Side-chain swaps in a minibinder against a bacterial cofactor biosynthesis protein

The target was a bacterial dinitrogenase iron-molybdenum cofactor biosynthesis domain-containing protein, or possibly one domain of it: MRVAITTWENRISPVADSAREMLVVDLGGGRILRSRHEHFEDESLFERAGKLAEWTVETFICGAISEFYSGLVEGYGIRLIPFVHGEIDEVLNAFMHNSLAGPPCDGRDYQPGARGLIQ

The starting design was an 84-residue minibinder: MKREEVREFFEKVDERNFVREARKFVIRYIKKKKGGGGISEEIYEKAEEFFEFLKKNKHDKEEKFTAFEIFMDSIEKFLERFLQ

Structure prediction before any mutation:
């Protein structure tokens, strides 16, 4: 499974639209198999979403994200997990254990130390 | 939150006080929409990271406005999922 994460200083970037760095990670068997850093400078949000599709990213984990950018990403069939915060290792561990915070359909409980939410 | 409220805040705030005033704005908004304690605490944690990001990065006024608008919209969507 390939996951992309917008990052800032080893944490989830608070706003995806403003992020200049992205970590692309291959996950399997509850482990990180490979990772690489990707950098953006002058690329538009349209071009960045296209790169996610070109890289065969299956899930995009990010912080706050505009409707425009999220629409582009989801338009490629990429799963979006938005409004996540925390350190990258903790976020990835939570993601692999399916414990990024879930939807509010069951009266959402407070989760101390939670790093983000899973839709 | 209405986009007009965010725009009015942005037009009135002194750029040098933006982070401090934005923090107050977020706190007031969360208090209006407070569901459970855990939801509010999580949003405060996200907000603190966001404000540190704004402080450490030299954004011009327009960039700060755009980021803040996106952040507030994300708060609103997050709360809507928990309050429906």
């Amino acid at each position: 499974m390939r996951v992309a994460i917008t990052t800032w200083e080893n944490r989830i970037s608070p706003v995806a639209d403003s992020a200049r760095e992205m970590l692309v990670v291959d996950l399997g068997g509850g482990r990180i198999l490979r990772s690489r850093h990707e950098h953006f400078e002058d690329e538009s949000l349209f071009e960045r979403a296209g790169k996610l599709a070109e890289w065969t990213v299956e899930t995009f984990i990010c912080g706050a994200i505009s409707e425009f950018y999220s629409g582009l990403v989801e338009g490629y069939g990429i799963r979006l997990i938005p409004f996540v915060h925390g350190e990258i290792d903790e976020v990835l561990n939570a993601f692999m254990h399916n414990s990024l915070a879930g939807p509010p359909c069951d009266g959402r409980d407070y989760q101390p130390g939670a790093r983000g939410l899973i839709q | 939150m209405k986009r007009e409220e965010v725009r009015e805040f942005f037009e009135k705030v002194d750029e040098r006080n933006f982070v401090r005033e934005a923090r107050k704005f977020v706190i007031r908004y969360i208090k209006k929409k407070k569901g459970g304690g855990g939801i509010s605490e999580e949003i405060y944690e996200k907000a603190e990271e966001f404000f540190e990001f704004l402080k450490k990065n030299k954004h011009d006024k327009e960039e700060k406005f755009t980021a803040f608008e996106i952040f507030m919209d994300s708060i609103e969507k997050f709360l809507e999922r928990f309050l429906q």

The site was mostly loops. The binder's third helix lay along target W8, E9, R11, P14, V15, F83 and H85, while its fourth met V15, D17, the stretch from A64 to E67, F83 and P104. All structures and outcomes here were computed, and none was measured. Each mutant was made from the template, meaning the best design so far, and compared with it. Swaps always name binder residues.

The first mutant was F50Y/D73N. F50, in the third helix, rested on target P14 and V15, and D73, in the fourth, sat near the like charge of target E67. I'd call the pair a heavy loser for predicted binding. No reliable complex emerged. Removing a repulsion should be harmless in principle, which cast suspicion on the new hydroxyl beside nonpolar residues, but the pair could not settle that.

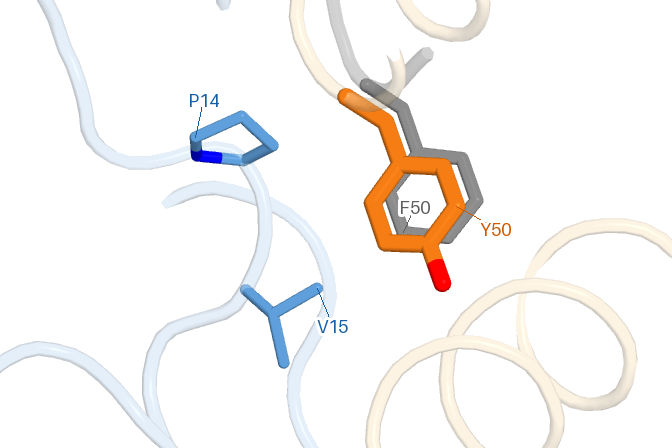
F50Y beside target P14 and V15, with the old side chain gray, the new one orange and target residues blue. These views use one predicted model apiece and draw its polar contacts as dashes; the text follows the consensus of the predictions, so the two can differ.

In G38K/E42Y, both third-helix sites were peripheral: G38 had no steady contact, and E42 grazed target H85. Predicted binding was diminished. Y42 hydrogen-bonded to the target's F83 backbone and lay against H85 and I118, while K38 brushed P104. The binder also shifted, and its R81 left P104. The new contacts may have come at the expense of the overall fit.

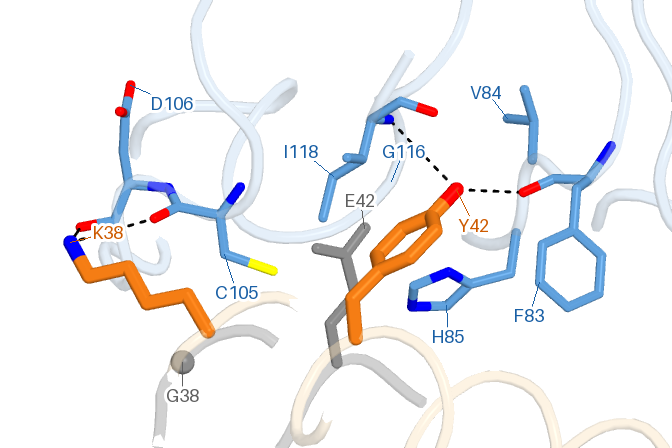
G38K/E42Y with nearby target residues, including F83, H85 and I118.

E42N/K46D changed E42 again, along with a third-helix lysine that lay across target F83 and H85, hydrogen-bonding to H85 and to the F83 backbone. If these swaps were made, the model suggested, binding would be compromised. D46 held H85 but lost F83, and N42 reached target Y110. In the shifted pose, binder E45 lost its bond to H85 and F71 left F83. Aspartate was plausibly too short to replace the lysine, though either swap could have contributed.

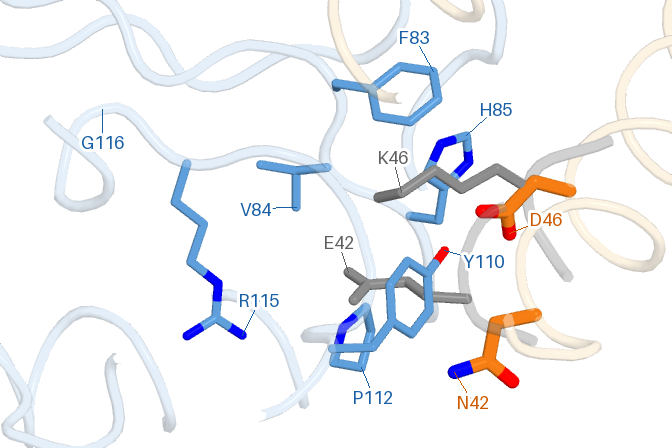
E42N/K46D near target F83, H85 and Y110.

I70V trimmed a fourth-helix residue nestled among target V15, D17, A64, I65 and S66. Given this swap, the model expected essentially unaltered binding. Valine reached the same neighbors, although binder I75 and F82 lost their respective contacts with F83 and P104. A branched, nonpolar side chain one carbon smaller apparently filled the space well enough.

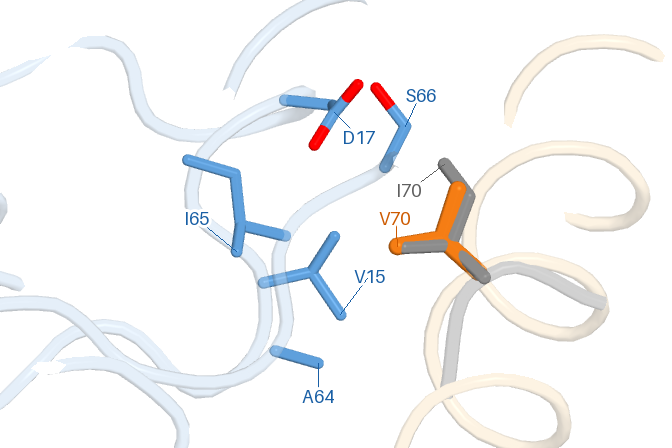
I70V among target V15, D17, A64, I65 and S66.

D73N/S74L altered the aspartate near target E67 and its neighbor, a serine that fitted against target A64 and F83 and hydrogen-bonded to the I65 backbone. Against the template, predicted binding was far weaker. The model could not place the binder with confidence. Leucine may have crowded a tight spot while giving up a hydroxyl, but D73N could not be cleared of blame.

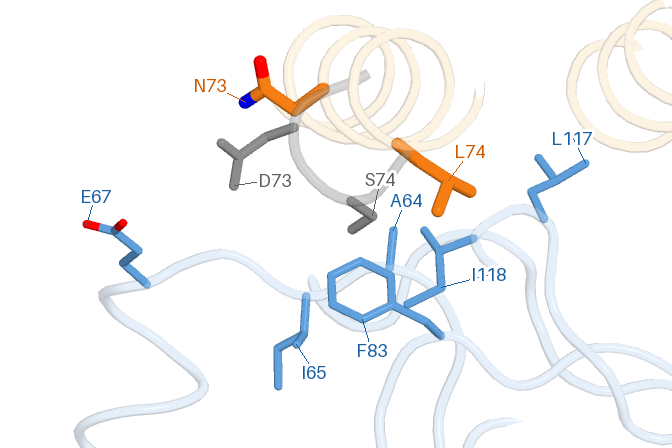
D73N/S74L near target A64, I65, E67 and F83.

K46T/K56N replaced the lysine spanning target F83 and H85 and another, farther along the third helix, that lay on target W8 and formed a salt bridge with E9. This variant was predicted to be a weaker binder than the template. T46 still touched F83 and bonded to H85, but lost the backbone hydrogen bond. N56 kept W8 without the salt bridge. Either loss could explain the decline.

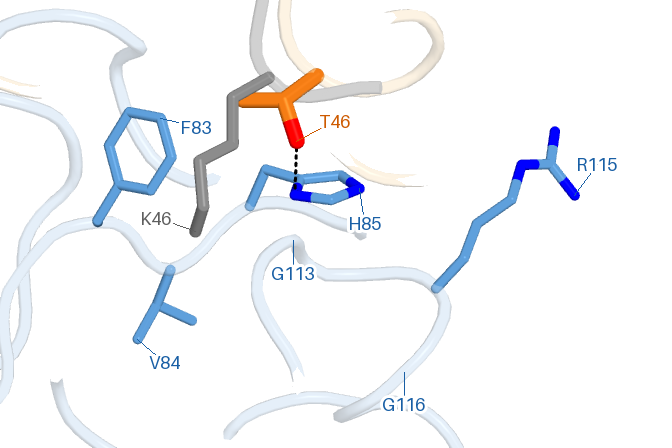
K46T near target F83, V84 and H85.

E41W put a large aromatic ring at a third-helix position with no steady target contact. I'd call it neutral for predicted binding. W41 settled against target Y110, but the pose moved, and binder I75, K77 and R81 lost their packing on F83, E67 and P104, respectively. The gain at the edge seemed to be offset elsewhere.

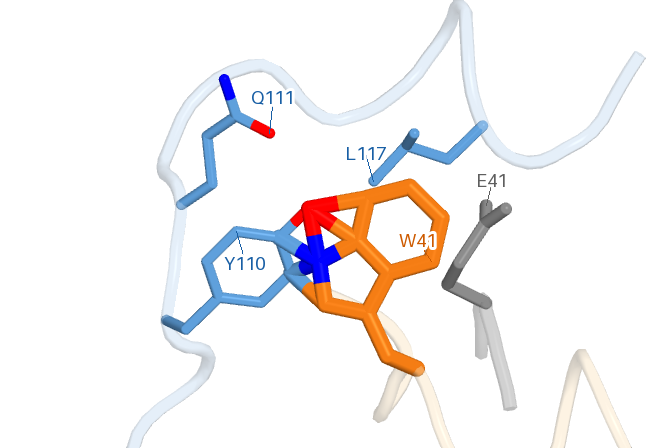
E41W with target Y110, Q111 and L117.

I70K/F71L changed the isoleucine between target V15 and the A64 loop, and the adjacent phenylalanine, which rested on target F83. Predicted binding was greatly diminished, and no trustworthy pose remained. Burying a lysine's charge where isoleucine and valine had fitted was a likely cost, although losing the aromatic ring at position 71 may also have mattered.

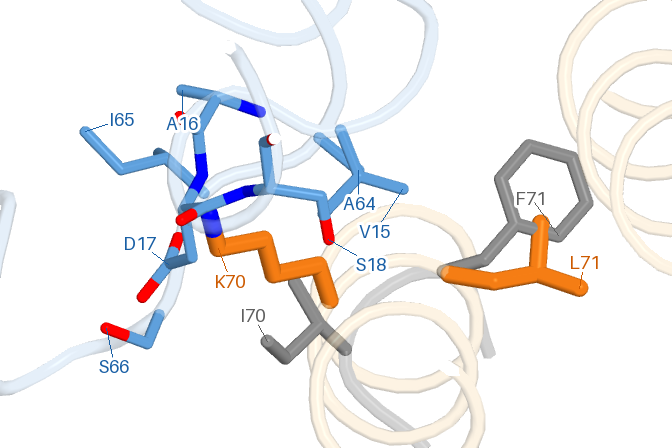
I70K/F71L laid onto the template's pose, with target residues including V15, D17, A64, I65 and S66.

K46L changed only the lysine that bonded to target F83 and H85. With this swap, the model indicated, binding would probably be compromised. Leucine touched just H85 and offered no side-chain hydrogen bond. The binder shifted, gaining a salt bridge from its E63 to target R20 but loosening its hold on H85 and F83. Nonpolar bulk apparently could not replace a long chain with a polar tip.

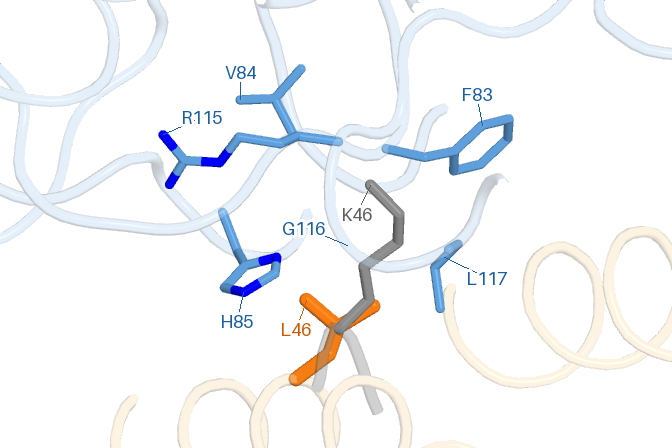
K46L near target F83, V84 and H85.

F50W/F71Y enlarged two rings, the first lying on target P14 and V15 and the second on target F83. Given these swaps, the model expected sharply diminished binding. It found no dependable arrangement of the two proteins. Both replacements added bulk and a polar group, which closely fitted nonpolar surfaces may not have accommodated, but their effects could not be separated.

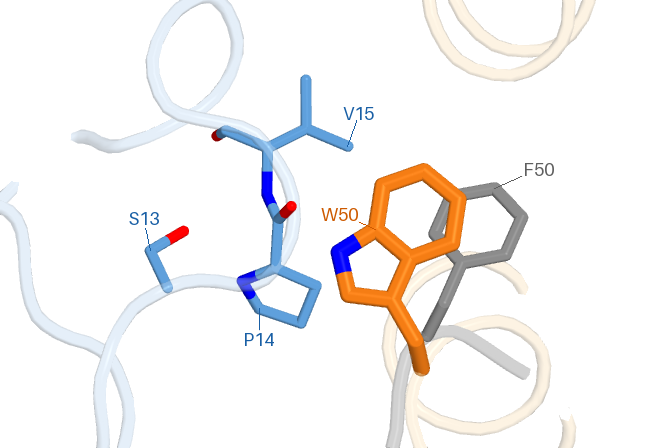
F50W laid onto the template's pose, beside target S13, P14 and V15.

E42N was then made alone, at the glutamate that skimmed target H85. Against the template, predicted binding was about equivalent. N42 leaned on H85, and binder I43 gained contact with F83 as I75 lost it. Since this swap was tolerated by itself, K46D became the likelier cause of the decline in E42N/K46D.

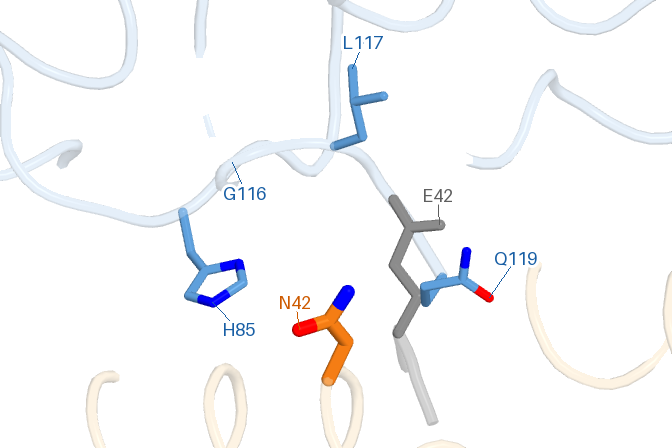
E42N with target H85, G116, L117 and Q119.

F50M exchanged the ring on target P14 and V15 for a flexible, nonpolar chain. This variant was predicted to bind much like the template. Methionine covered both residues, suggesting that the patch did not require an aromatic partner. Binder E45 lost its hydrogen bond to H85, and R81 its contact with P104, at no evident net cost.

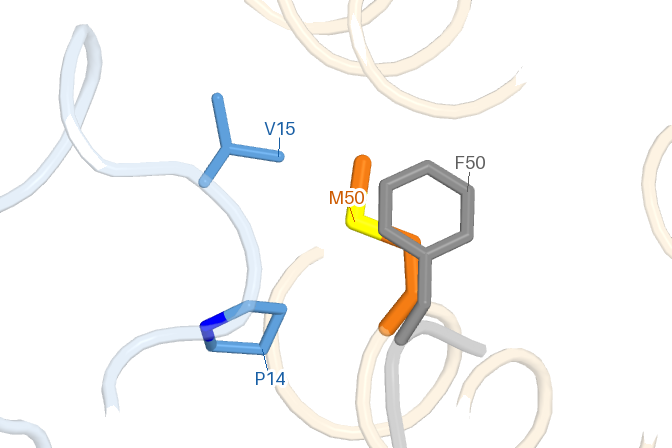
F50M against target P14 and V15.

E52L/S74F changed a third-helix glutamate that just brushed target W8, and the serine tucked against target A64, I65 and F83. I'd call the pair a major loser for predicted binding. The binder had no convincing placement. Both mutants that enlarged S74 had now ended this way, suggesting limited room there, although each carried a second swap.

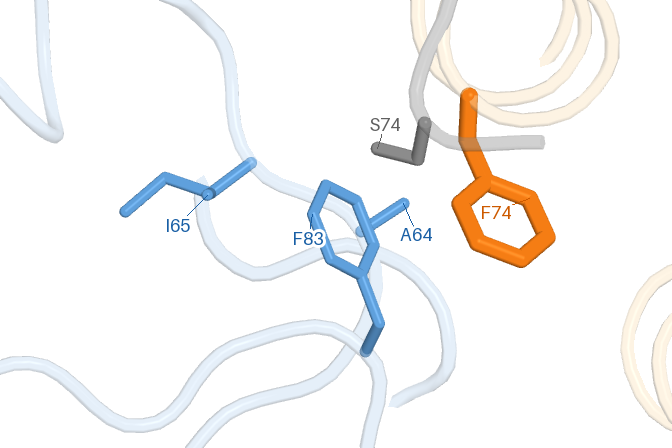
S74F beside target A64, I65 and F83.

F53D replaced a third-helix ring lying against target W8 and P14. Predicted binding was diminished. Aspartate still touched both, and binder R81 left P104. A small, charged group was probably a poor substitute for a broad ring against tryptophan and proline, so keeping the same neighbors did not mean keeping the same quality of contact.

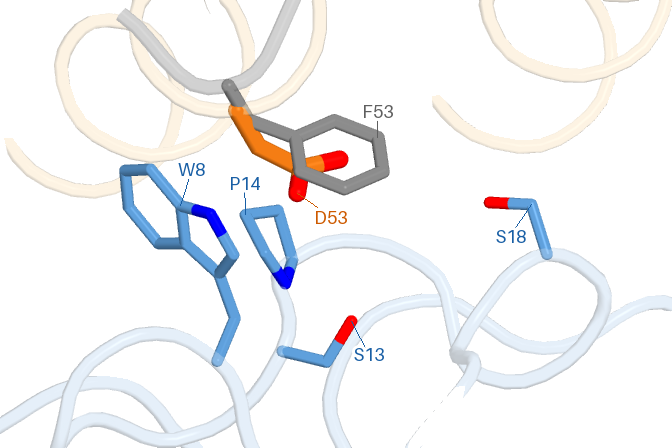
F53D with target W8, S13, P14 and S18.

A67S/F78V altered two fourth-helix residues, an alanine lightly touching target V15 and S18 and a phenylalanine on target F83. If both swaps were made, the model suggested, binding would be largely untouched. Serine and valine kept those contacts, while the pose shifted and binder R81 and F82 left P104. Neither the large ring at position 78 nor the P104 contacts appeared essential.

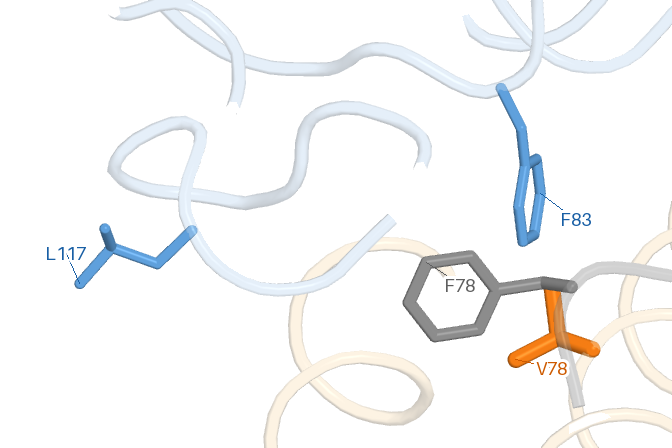
F78V near target F83 and L117.

F50Y by itself added just a hydroxyl to the ring on target P14 and V15. Given this swap, the model expected greatly diminished binding. Tyrosine still met both residues, and binder R81 and F82 lost P104, as they had in the neutral A67S/F78V. The contacts therefore did not explain the size of the drop. The hydroxyl may have been crowded, or buried without a partner, which would fit the tolerance of methionine. This swap could account for the poor result of F50Y/D73N, leaving the effect of D73N unknown.

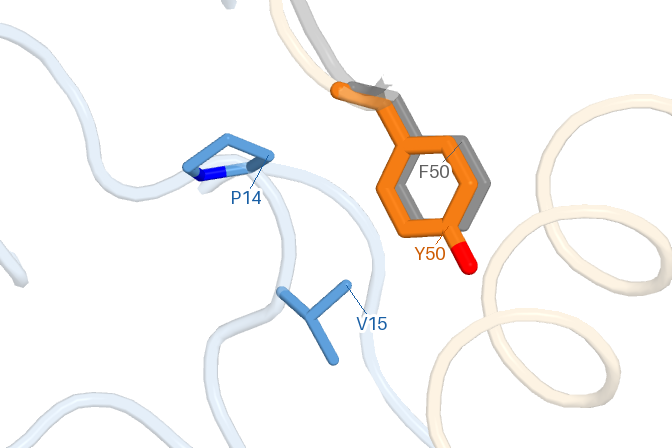
F50Y against target P14 and V15.

E49D shortened a third-helix glutamate that formed a salt bridge with target R11 and leaned on H85. Against the template, predicted binding was stronger. D49 kept the salt bridge and let go of H85, while the pose shifted and binder R81 left P104. The shorter acid may have held the arginine with less flexibility or let the helix settle better, though the contacts alone showed no gain. This mutant became the template.

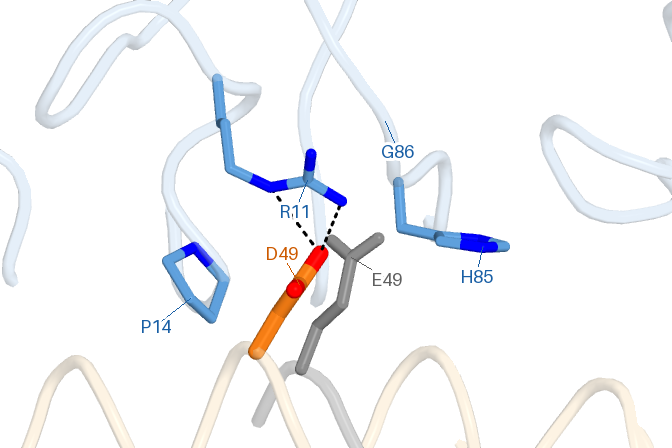
E49D with target R11, P14, H85 and G86.

F53Y/E76R came next. In the E49D template, F53 touched target W8, P14 and S18, while E76, in the fourth helix, had no steady contact. This variant was predicted to be a stronger binder than the template. Y53 stayed on W8 and P14 and added a hydrogen bond to S18, whereas R76 remained without a regular partner. A retained ring whose hydroxyl found a partner was the natural explanation, but an indirect effect of the charge reversal could not be excluded. Both swaps joined E49D in the template.

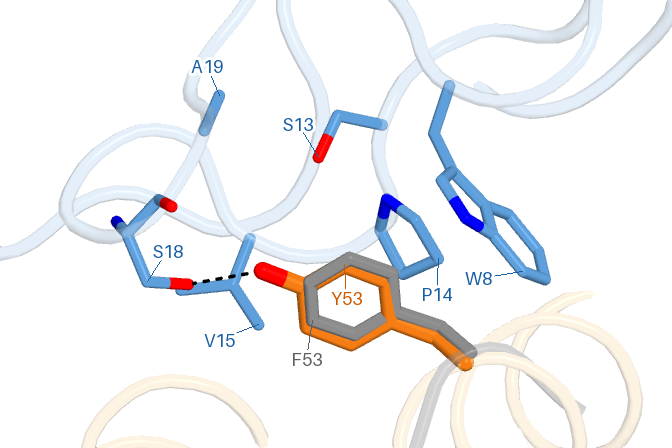
F53Y with target residues including W8, P14 and S18.

K46A cut back the lysine that, in this template, lay on target F83 and H85 and bonded to the F83 backbone. I'd call it a loser for predicted binding. Alanine touched only H85, and a regained hydrogen bond from binder E45 to H85 did not make up the difference. Every replacement at position 46 had lost the backbone bond, supporting the inference that it mattered. The lysine stayed.

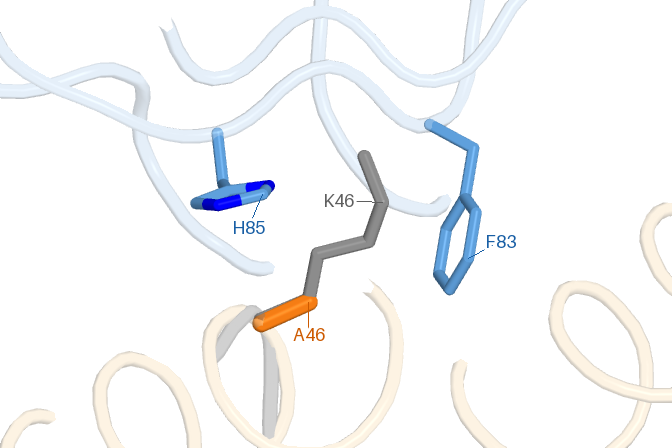
K46A beside target F83 and H85, with the old binder laid onto the new pose.

The best design overall was E49D/F53Y/E76R, which had a confidently modelled interface and was predicted to bind far better than the starting design. Its sequence was: MKREEVREFFEKVDERNFVREARKFVIRYIKKKKGGGGISEEIYEKAEDFFEYLKKNKHDKEEKFTAFEIFMDSIRKFLERFLQ

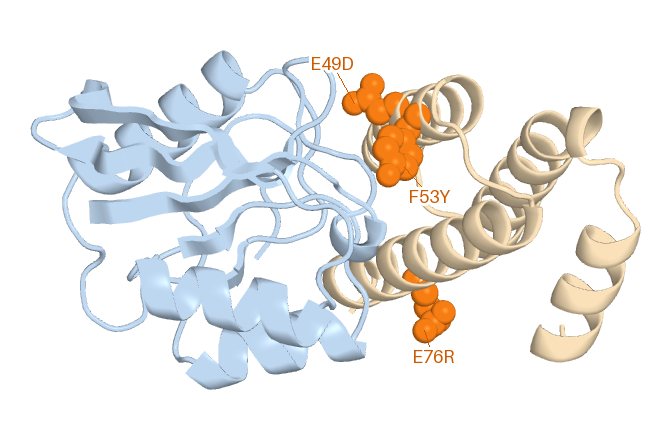
The whole final complex, with the target pale blue, the binder pale orange and side chains that differ from the start as orange spheres.

Along the binder's third helix, the predictions favored a lysine at 46 reaching the target's F83 backbone, a short acid at 49 facing R11, and phenylalanine or methionine at 50 over P14 and V15. At 53 they favored a ring on W8 and P14, with tyrosine also able to bond to S18, although its gain came together with E76R. Binder K56 retained its contact with W8 and its salt bridge to E9.

Along the fourth helix, the predictions favored isoleucine or valine at 70 and, less certainly, the small serine at 74. Binder F71, I75 and F78 covered target F83, with valine tolerated at 78, and K77 paired with target E67. Contact with P104 appeared dispensable, and binder R81 ended up against Q119.

The predictions argued against replacing K46, putting tyrosine at 50 or putting aspartate at 53. On the evidence of paired swaps only, they also discouraged tryptophan at 50, lysine at 70 and bulk at 74. Large aromatic additions at 41 and 42 brought no predicted benefit. The designs that fared best in the models kept the nonpolar core closely fitted and placed polar groups where the target offered a partner.